# Mutations in a nanobody against a putative Sinorhizobium transcriptional regulator

The target is the putative transcriptional regulator of the myo-inositol catabolic operon from Sinorhizobium.

Target sequence: MKTSEVTKPPTDVMELKGMFASRSLRLPKQLEQVARLALARPDVIAFGSARSIAAVCSVSPTSVTRLATALGFDSFQDFKLFFQQHLRRTANSETGGCF

Starting nanobody, numbered sequentially along the chain: EVQLVESGGGVVQPGGSLRLSCAASGFTSYVIAMYWYRQAAGIERELIASIYLSGTTKYVDSVKGRFTISRDNSENTMYLQMNSLRAEDTGLYYCARQDFDDDDDDDDDDAEPKYWGQGTLVTVSS

Here is the predicted structure of the unmutated complex.
């Protein structure tokens, strides 16, 4: 019997993209729509509400919160924080790093 | 129509092990999380372990390192491996499940699991 090796929540957007690209993570249609928005427009997730994000995707607000749950986040707030930190990291990397 | 059935409970001595199973049947909705709860006499049910669609697992501190949640999607079954059991682990163990269904709006305001099993009793005593 094959088992999945995914045992921890993602720590950055690249890991999240890998989870969606994996055949082991298949989402219901409405959750997939939210996931597509999250990858295309992290800013909309980072600064939106469950209701505003749902309106953008034409899905229920439940779809937004259930996606966060399905990915293993403790709350919708933690899901938003994940994307807020991503945006900060990309803004900082434009100015160059040590290496 | 939908059913969660726990099994594997019993009486064990302190330090012993048990493996609980939760078999799901009749579901047409999409599972996004599965849970183990425990209820000791005189206290409220507490969440002790969870496994999410992504494969992420989480545990309450009192069982970390001793309990392991897992699932077998091909058999629609979730497991709880309980090692190093203590008297404090005695209680009724429930499996629970949160699903997603495009047509179901009733649970969108609450994080509580929608589907529950009947429970399996675990007794840890000498």
């Amino acid at each position: 019997m094959k088992t999945s090796e995914v045992t921890k929540p993602p720590t950055d957007v690249m890991e999240l993209k890998g989870m969606f690209a994996s055949r082991s993570l298949r989402l219901p249609k409405q959750l997939e729509q939210v996931a597509r928005l999250a990858l295309a427009r992290p800013d909309v997730i980072a600064f939106g509400s469950a209701r505003s994000i749902a309106a953008v995707c034409s899905v229920s607000p439940t779809s937004v919160t259930r996606l966060a749950t399905a990915l293993g986040f403790d709350s919708f707030q933690d899901f938003k924080l994940f994307f807020q930190q991503h945006l900060r990291r990309t803004a900082n990397s434009e100015t160059g790093g040590c290496f | 129509e939908v059913q969660l059935v726990e099994s594997g409970g019993g009486v064990v001595q302190p330090g012993g092990s048990l493996r609980l199973s939760c078999a799901a049947s009749g579901f047409t909705s999409y599972v996004i999380a599965m849970y183990w709860y425990r209820q000791a006499a005189g206290i409220e049910r507490e969440l002790i372990a969870s496994i999410y669609l992504s494969g992420t697992t989480k545990y309450v501190d009192s069982v970390k390192g001793r309990f392991t949640i897992s699932r077998d999607n091909s058999e629609n079954t979730m497991y709880l491996q309980m090692n190093s059991l203590r008297a404090e682990d005695t209680g009724l163990y429930y499996c629970a499940r949160q699903d997603f269904d495009d047509d179901d709006d009733d649970d969108d305001d609450d994080a509580e699991p929608k589907y529950w099993g009947q429970g399996t009793l675990v007794t840890v005593s000498s």

All structures and outcomes here are computed predictions, and none has been checked by experiment.

1. The first mutant combines I32→P and D108→Y. Binder I32, in CDR1, rests against target R66, T69 and A70, while D108 in CDR3 only grazes target T62 and R66. What the pair does to predicted binding, relative to the starting design as reference, is reduce it sharply. No reliable pose emerges. Proline may distort CDR1 where it meets the target helix, although the two mutations cannot be separated.

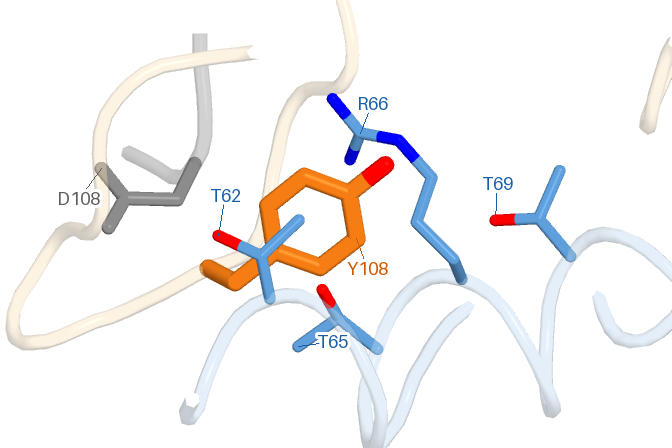
D108→Y near target T62, T65, R66 and T69, with the mutant laid onto the reference pose, the old side chain gray, the new one orange and target residues blue. In every panel, a dashed line is a polar contact in that particular model; some don't hold up in repeat predictions, and the text doesn't count them.

2. D107→S changes a CDR3 aspartate that has no steady contact with the target. The mutant seems, in prediction, to bind about as strongly as the reference, which stays. Serine finds no lasting partner either, so the charge probably contributes little here.

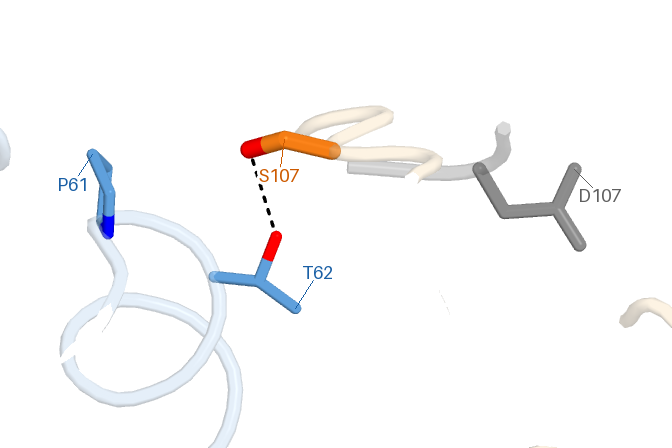
D107→S near target P61 and T62, with the reference binder laid onto the mutant's pose.

3. D108→N neutralizes the binder aspartate that brushes target T62 and R66. With this mutation, modelled binding would probably be much the same, and it is not kept. Asparagine makes the same glancing contacts, suggesting that the aspartate gains little from the nearby arginine.

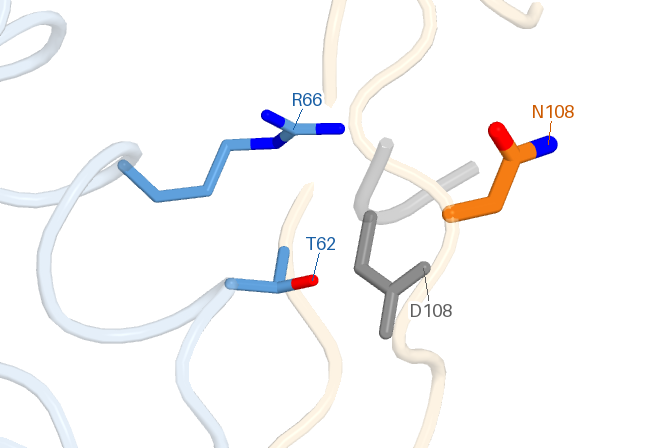
D108→N beside target T62 and R66.

4. F100→I replaces the CDR3 ring that sits among target P28, Q30, L31, S63 and R66. Of the two designs, the better predicted binder is the reference, by far. The mutant cannot be placed with confidence. Isoleucine is still hydrophobic, so the site probably depends on the reach and flat face of phenylalanine.

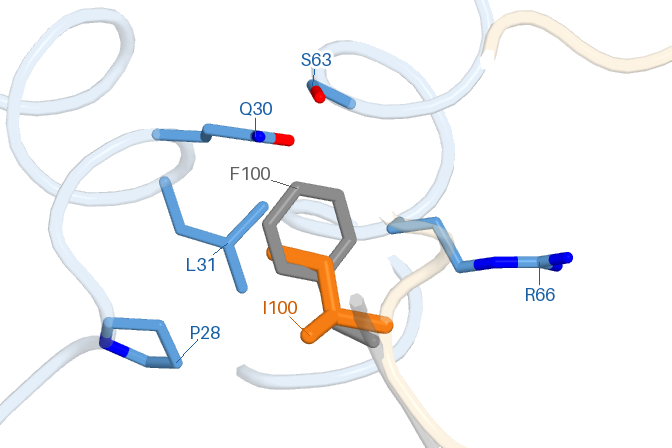
F100→I among target P28, Q30, L31, S63 and R66.

5. L53→Y and K58→R both alter CDR2. Binder L53 lies against target L25 and A70, with a main-chain hydrogen bond to the latter. Binder K58 bonds to the backbone of target G72 and forms a salt bridge with target D74. Predicted binding is far down against the reference, and no convincing complex results. Tyrosine may be too bulky, or arginine may keep the charge but miss the geometry of lysine.

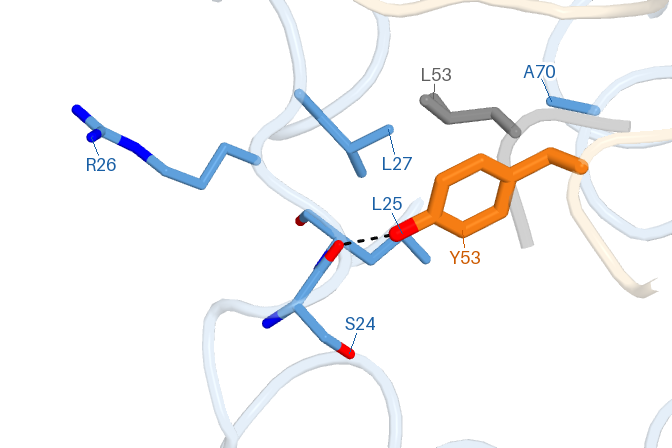
L53→Y beside target S24, L25, R26, L27 and A70.

6. L53→F comes with G55→D, changing the binder leucine on target L25 and A70 and a CDR2 glycine that skims target T7. The result is a large loss of predicted affinity, without a dependable pose. The ring may crowd the target, or the loop may need the backbone freedom of glycine.

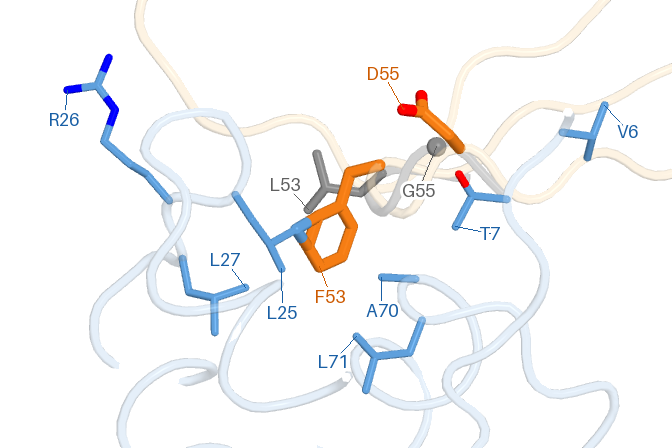
L53→F and G55→D with target V6, T7, L25, R26, L27, A70 and L71.

7. G55→V and D109→Y replace the binder glycine near target T7 and a CDR3 aspartate with no steady partner. Their effect on computed binding is to lower it greatly from the reference, leaving no trustworthy contacts to read. Branched valine often fits poorly in a glycine turn, which could explain the result, but neither mutation is tested alone.

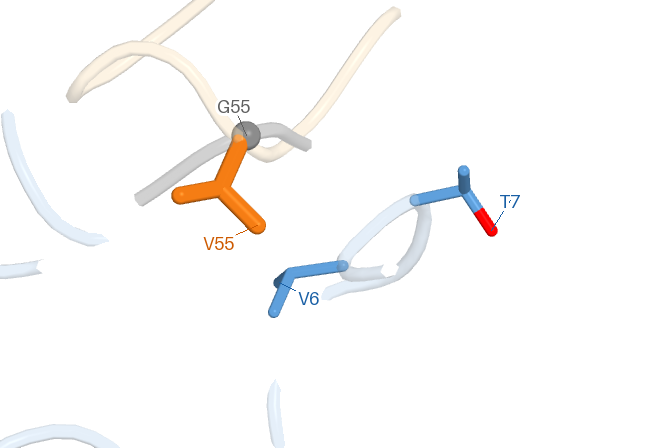
G55→V near target V6 and T7, with the mutant laid onto the reference pose.

8. Y30→W is paired with F100→T. Binder Y30, in CDR1, hydrogen-bonds to the backbone of target R26 and leans on target P28, part of the patch that binder F100 covers. It seems from the prediction that this mutant binds far less strongly than the reference. Its placement is uncertain. Threonine is probably too small and polar for the patch, and tryptophan lacks the tyrosine hydroxyl.

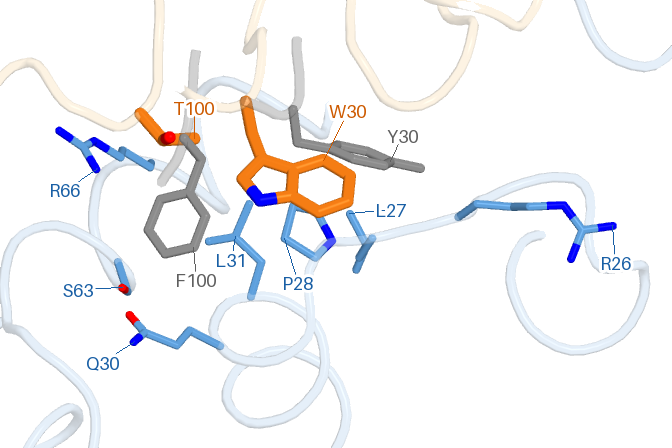
F100→T and Y30→W with target R26, L27, P28, Q30, L31, S63 and R66.

9. Y59→N changes a CDR2 residue with no steady target contact, and D102→E lengthens a CDR3 side chain lying on target Q30. With both made, binding would be expected to improve, and this mutant becomes the reference. Binder N59 remains unengaged, E102 still meets target Q30, and binder F100 now also touches target T62. CDR3 may settle a little better, but the contacts do not reveal which mutation helps.

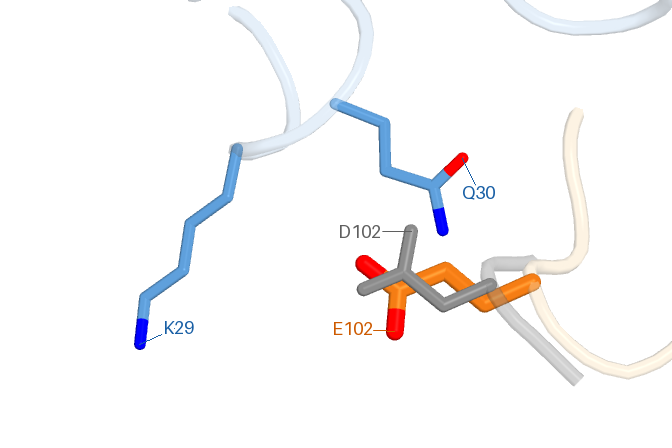
D102→E beside target K29 and Q30.

10. T56→V swaps a hydroxyl for a methyl in CDR2. The threonine contacts target T7, K8, P9 and G72 and hydrogen-bonds to the backbone of that lysine. Between reference and mutant, the better predicted binder is the mutant, by a wide margin, and it is carried forward. Valine gives up the hydrogen bond but stays against target K8, P9 and G72. This spot apparently rewards nonpolar packing, perhaps because the bond did not repay the cost of stripping water from the hydroxyl.

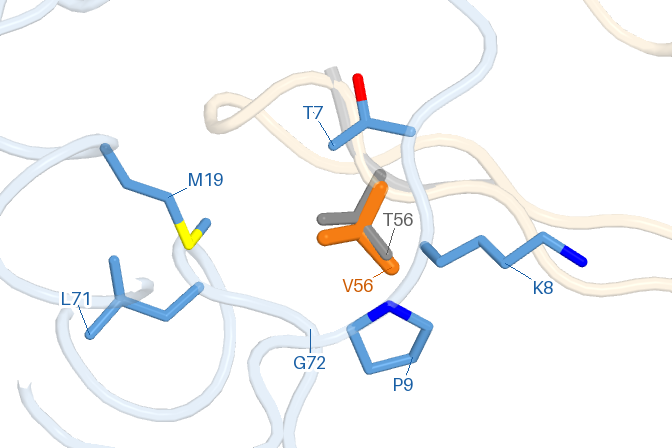
T56→V among target T7, K8, P9, M19, L71 and G72.

11. L53→Y now accompanies D107→E. In the reference, the leucine sits on target L25 and A70, and the aspartate lightly touches target P61 and T62. Computed binding is down steeply. Binder Y53 adds contact with target L27 and bonds to the backbone of target R26, while binder Y30 loses its own bond to that backbone. Binder E107 forms a salt bridge with target R66. The new tyrosine may compete with an established interaction, and the added contacts evidently do not compensate.

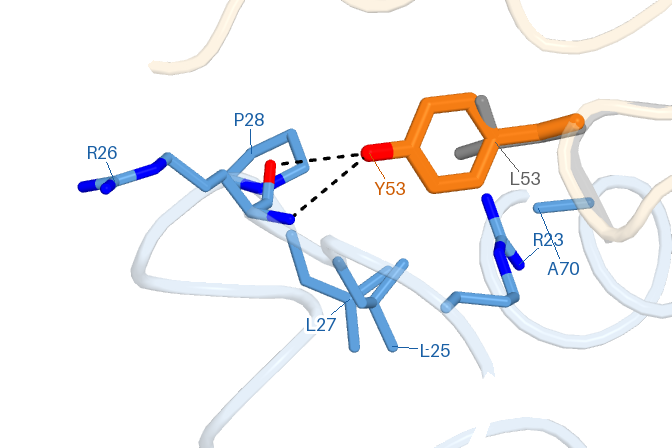
L53→Y with target R23, L25, R26, L27, P28 and A70.

12. I51→P alters a CDR2 residue that scarcely reaches target E5. The mutant shows a heavy loss of predicted affinity and has no credible pose. With so little direct contact at stake, the likely cause is structural: proline removes a backbone NH and could disrupt the strand leading into CDR2.

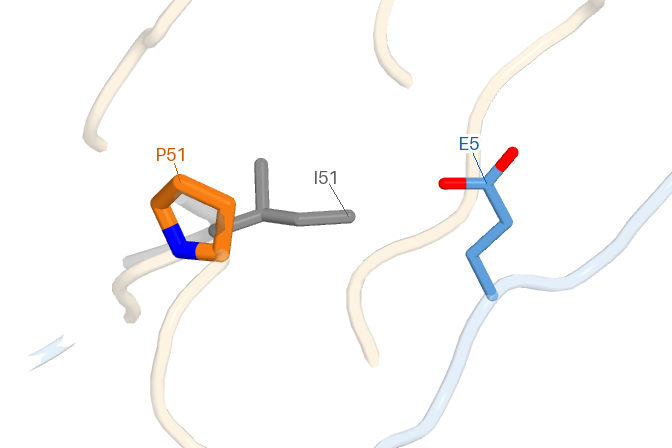
I51→P near target E5, with the mutant laid onto the reference pose.

13. Y35→L and F100→Y change a CDR1 residue grazing target T69 and the CDR3 ring lying on target P28, Q30, L31, T62, S63 and R66. What they do to modelled binding is reduce it. Binder L35 has no steady contact, and Y100 gains a hydrogen bond to target S63 but leaves Q30 and T62. Binder S54 gains a bond to the backbone of target L71, whereas binder Y30 loses its bond to target R26 and binder Q98 its packing against target R66. The extra hydroxyl may shift the ring, though the leucine could share the blame.

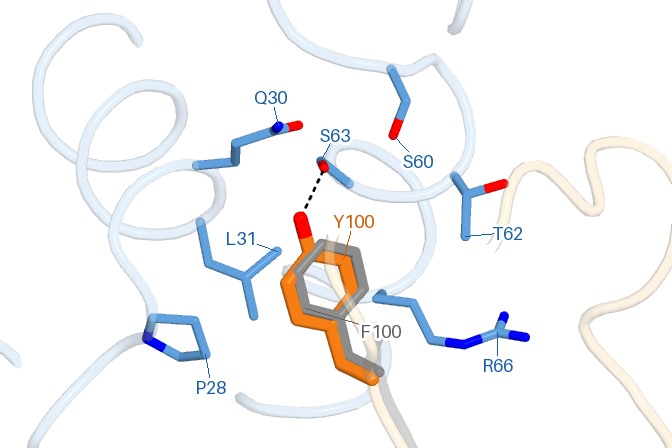
F100→Y among target P28, Q30, L31, S60, T62, S63 and R66.

14. S54→A is combined with D109→Y. Binder S54 touches target L71 and bonds to the backbone of target A70 through both side chain and main chain, while binder D109 has no stable contact. The mutant appears, as modelled, to bind more strongly than the reference, and replaces it. Alanine keeps the main-chain bond and nestles against target L25 and L71. Tyrosine lies across target T65, A68, T69, S75 and F76, hydrogen-bonding to the backbones of A68, T69 and F73. That new patch is a plausible source of the gain, but alanine may also suit its leucine neighbours. The result also points toward G55→V as the problem in mutant 7.

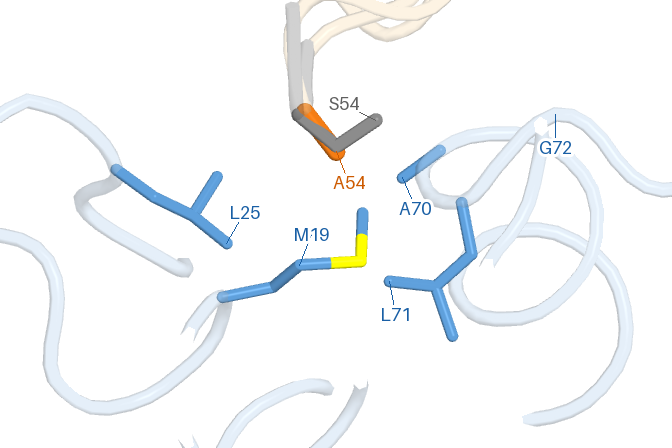
S54→A beside target M19, L25, A70, L71 and G72.

15. L53→F and D106→P change the binder leucine on target L25 and A70 and a CDR3 residue whose backbone bonds to target T62. If both were made, predicted binding would probably be compromised. Binder F53 spreads onto target R26 and L27, and its backbone bonds to target R23. Binder P106 meets target P61 and makes a backbone bond to target T65. Despite further gains nearby, binder Y30 loses its bond to target R26, and target R66 loses packing from binder Q98 and a bond from binder D99. The rearrangement seems to cost more than it returns.

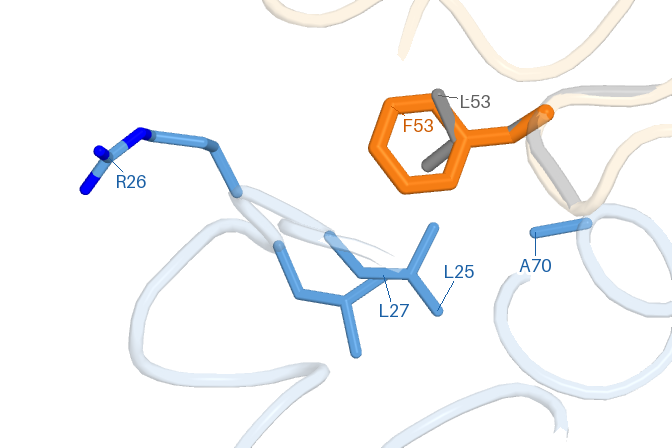
L53→F against target L25, R26, L27 and A70.

16. L53→F is next paired with Y109→F, which removes the hydroxyl from the binder tyrosine bonded to target A68, T69 and F73. The leucine again starts on target L25 and A70. Of the two designs, the reference is predicted to be much the better binder. Binder F109 stays on its patch without the hydrogen bonds. Binder F53 reaches target R23 and L27, but both it and binder A54 leave target L25, and binder Y30 and D99 again lose their bonds. Binder R71 also approaches the like-charged target R23. Both mutations plausibly contribute.

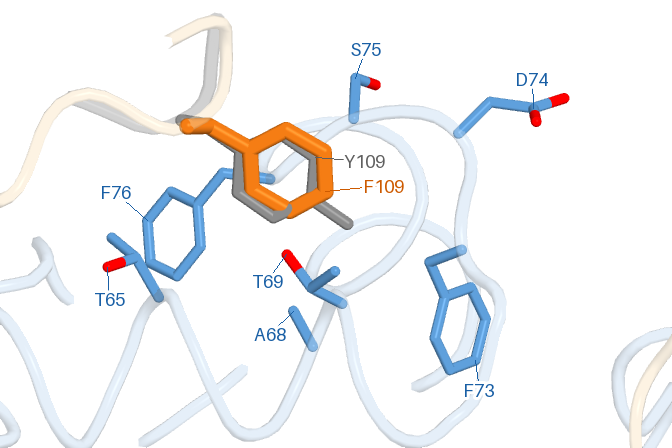
Y109→F among target T65, A68, T69, F73, D74, S75 and F76.

17. I32→L and Q98→S alter two binder residues resting on target R66. The isoleucine also touches target T69 and A70, and the glutamine hydrogen-bonds to the arginine. The outcome is a large drop in predicted affinity. Leucine no longer reaches target T69, serine makes no lasting contact, and binder D99 loses its backbone bond to target R66. A looser hold on this helix probably outweighs the contacts gained elsewhere.

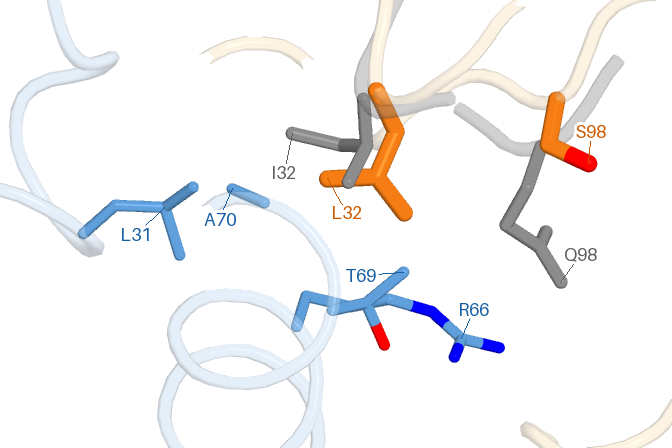
I32→L and Q98→S with target L31, R66, T69 and A70.

18. Q98→D and Y109→I replace the binder glutamine on target R66 and the binder tyrosine bonded to target A68, T69 and F73. Their predicted effect on binding is to weaken it relative to the reference. Aspartate only brushes target R66, isoleucine only brushes target T65, and binder I32 and D99 both lose hold of the arginine. Opposite charge apparently cannot make up for shorter reach, though the vacated tyrosine patch could equally explain the loss.

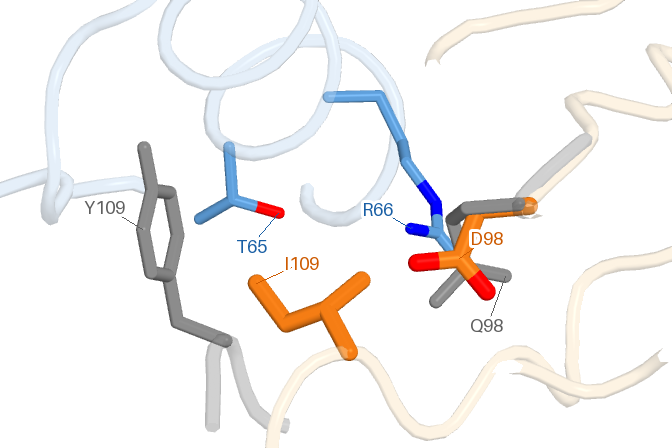
Y109→I and Q98→D near target T65 and R66, with the reference binder laid onto the mutant's pose.

19. Y30→W and Q98→W enlarge the binder residues that hydrogen-bond to the backbone of target R26 and to target R66, respectively. The mutant seems, by computation, to bind far more weakly than the reference. Binder W30 lies along target R26, L27 and P28, and binder W98 along target R66 and T69, but neither keeps its hydrogen bond. Binder Y109 also loses its bonds to target A68 and T69. The added bulk probably displaces well-aligned polar contacts.

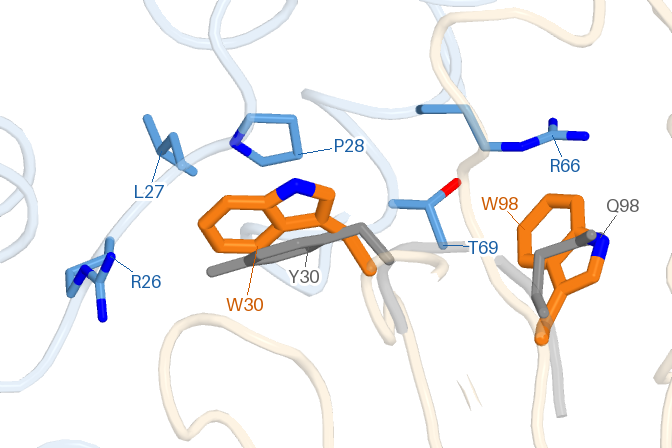
Y30→W and Q98→W with target R26, L27, P28, R66 and T69.

The best design overall is mutant 14, which carries S54→A, T56→V, Y59→N, D102→E and D109→Y. It is predicted to bind far better than the start, with a confidently modelled interface.

Final sequence: EVQLVESGGGVVQPGGSLRLSCAASGFTSYVIAMYWYRQAAGIERELIASIYLAGVTKNVDSVKGRFTISRDNSENTMYLQMNSLRAEDTGLYYCARQDFDEDDDDDDYDAEPKYWGQGTLVTVSS

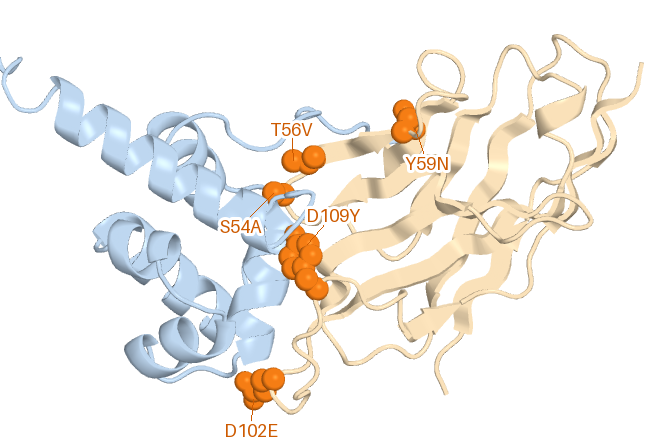
The whole final complex, with the target pale blue, the binder pale orange and the side chains that differ from the start as orange spheres.

The predictions favor a binder that grips the target helix around R66 to L71 and the loops beside it. In CDR2 they prefer compact nonpolar side chains: V56 against target K8, P9 and G72, the only gain traced to a single mutation, and L53 and A54 beside target L25. Binder Y52 adds packing on target T69 and G72, and binder K58 pairs with target D74.

In CDR3 they favor phenylalanine at 100, on the patch around target P28 and L31, and tyrosine at 109, where ring packing comes with hydrogen bonds to the target backbone. Target R66 is best held by binder I32, Q98, the D99 backbone and a salt bridge from D104, while binder Y30 secures the backbone of target R26.

The predictions argue against proline at binder position 51 and isoleucine at 100. From paired mutations only, they also disfavor aromatic rings at 53 and the tested replacements for binder Y30, I32, G55 and Q98. Extra contacts tend not to help when they displace the hydrogen bonds already in place.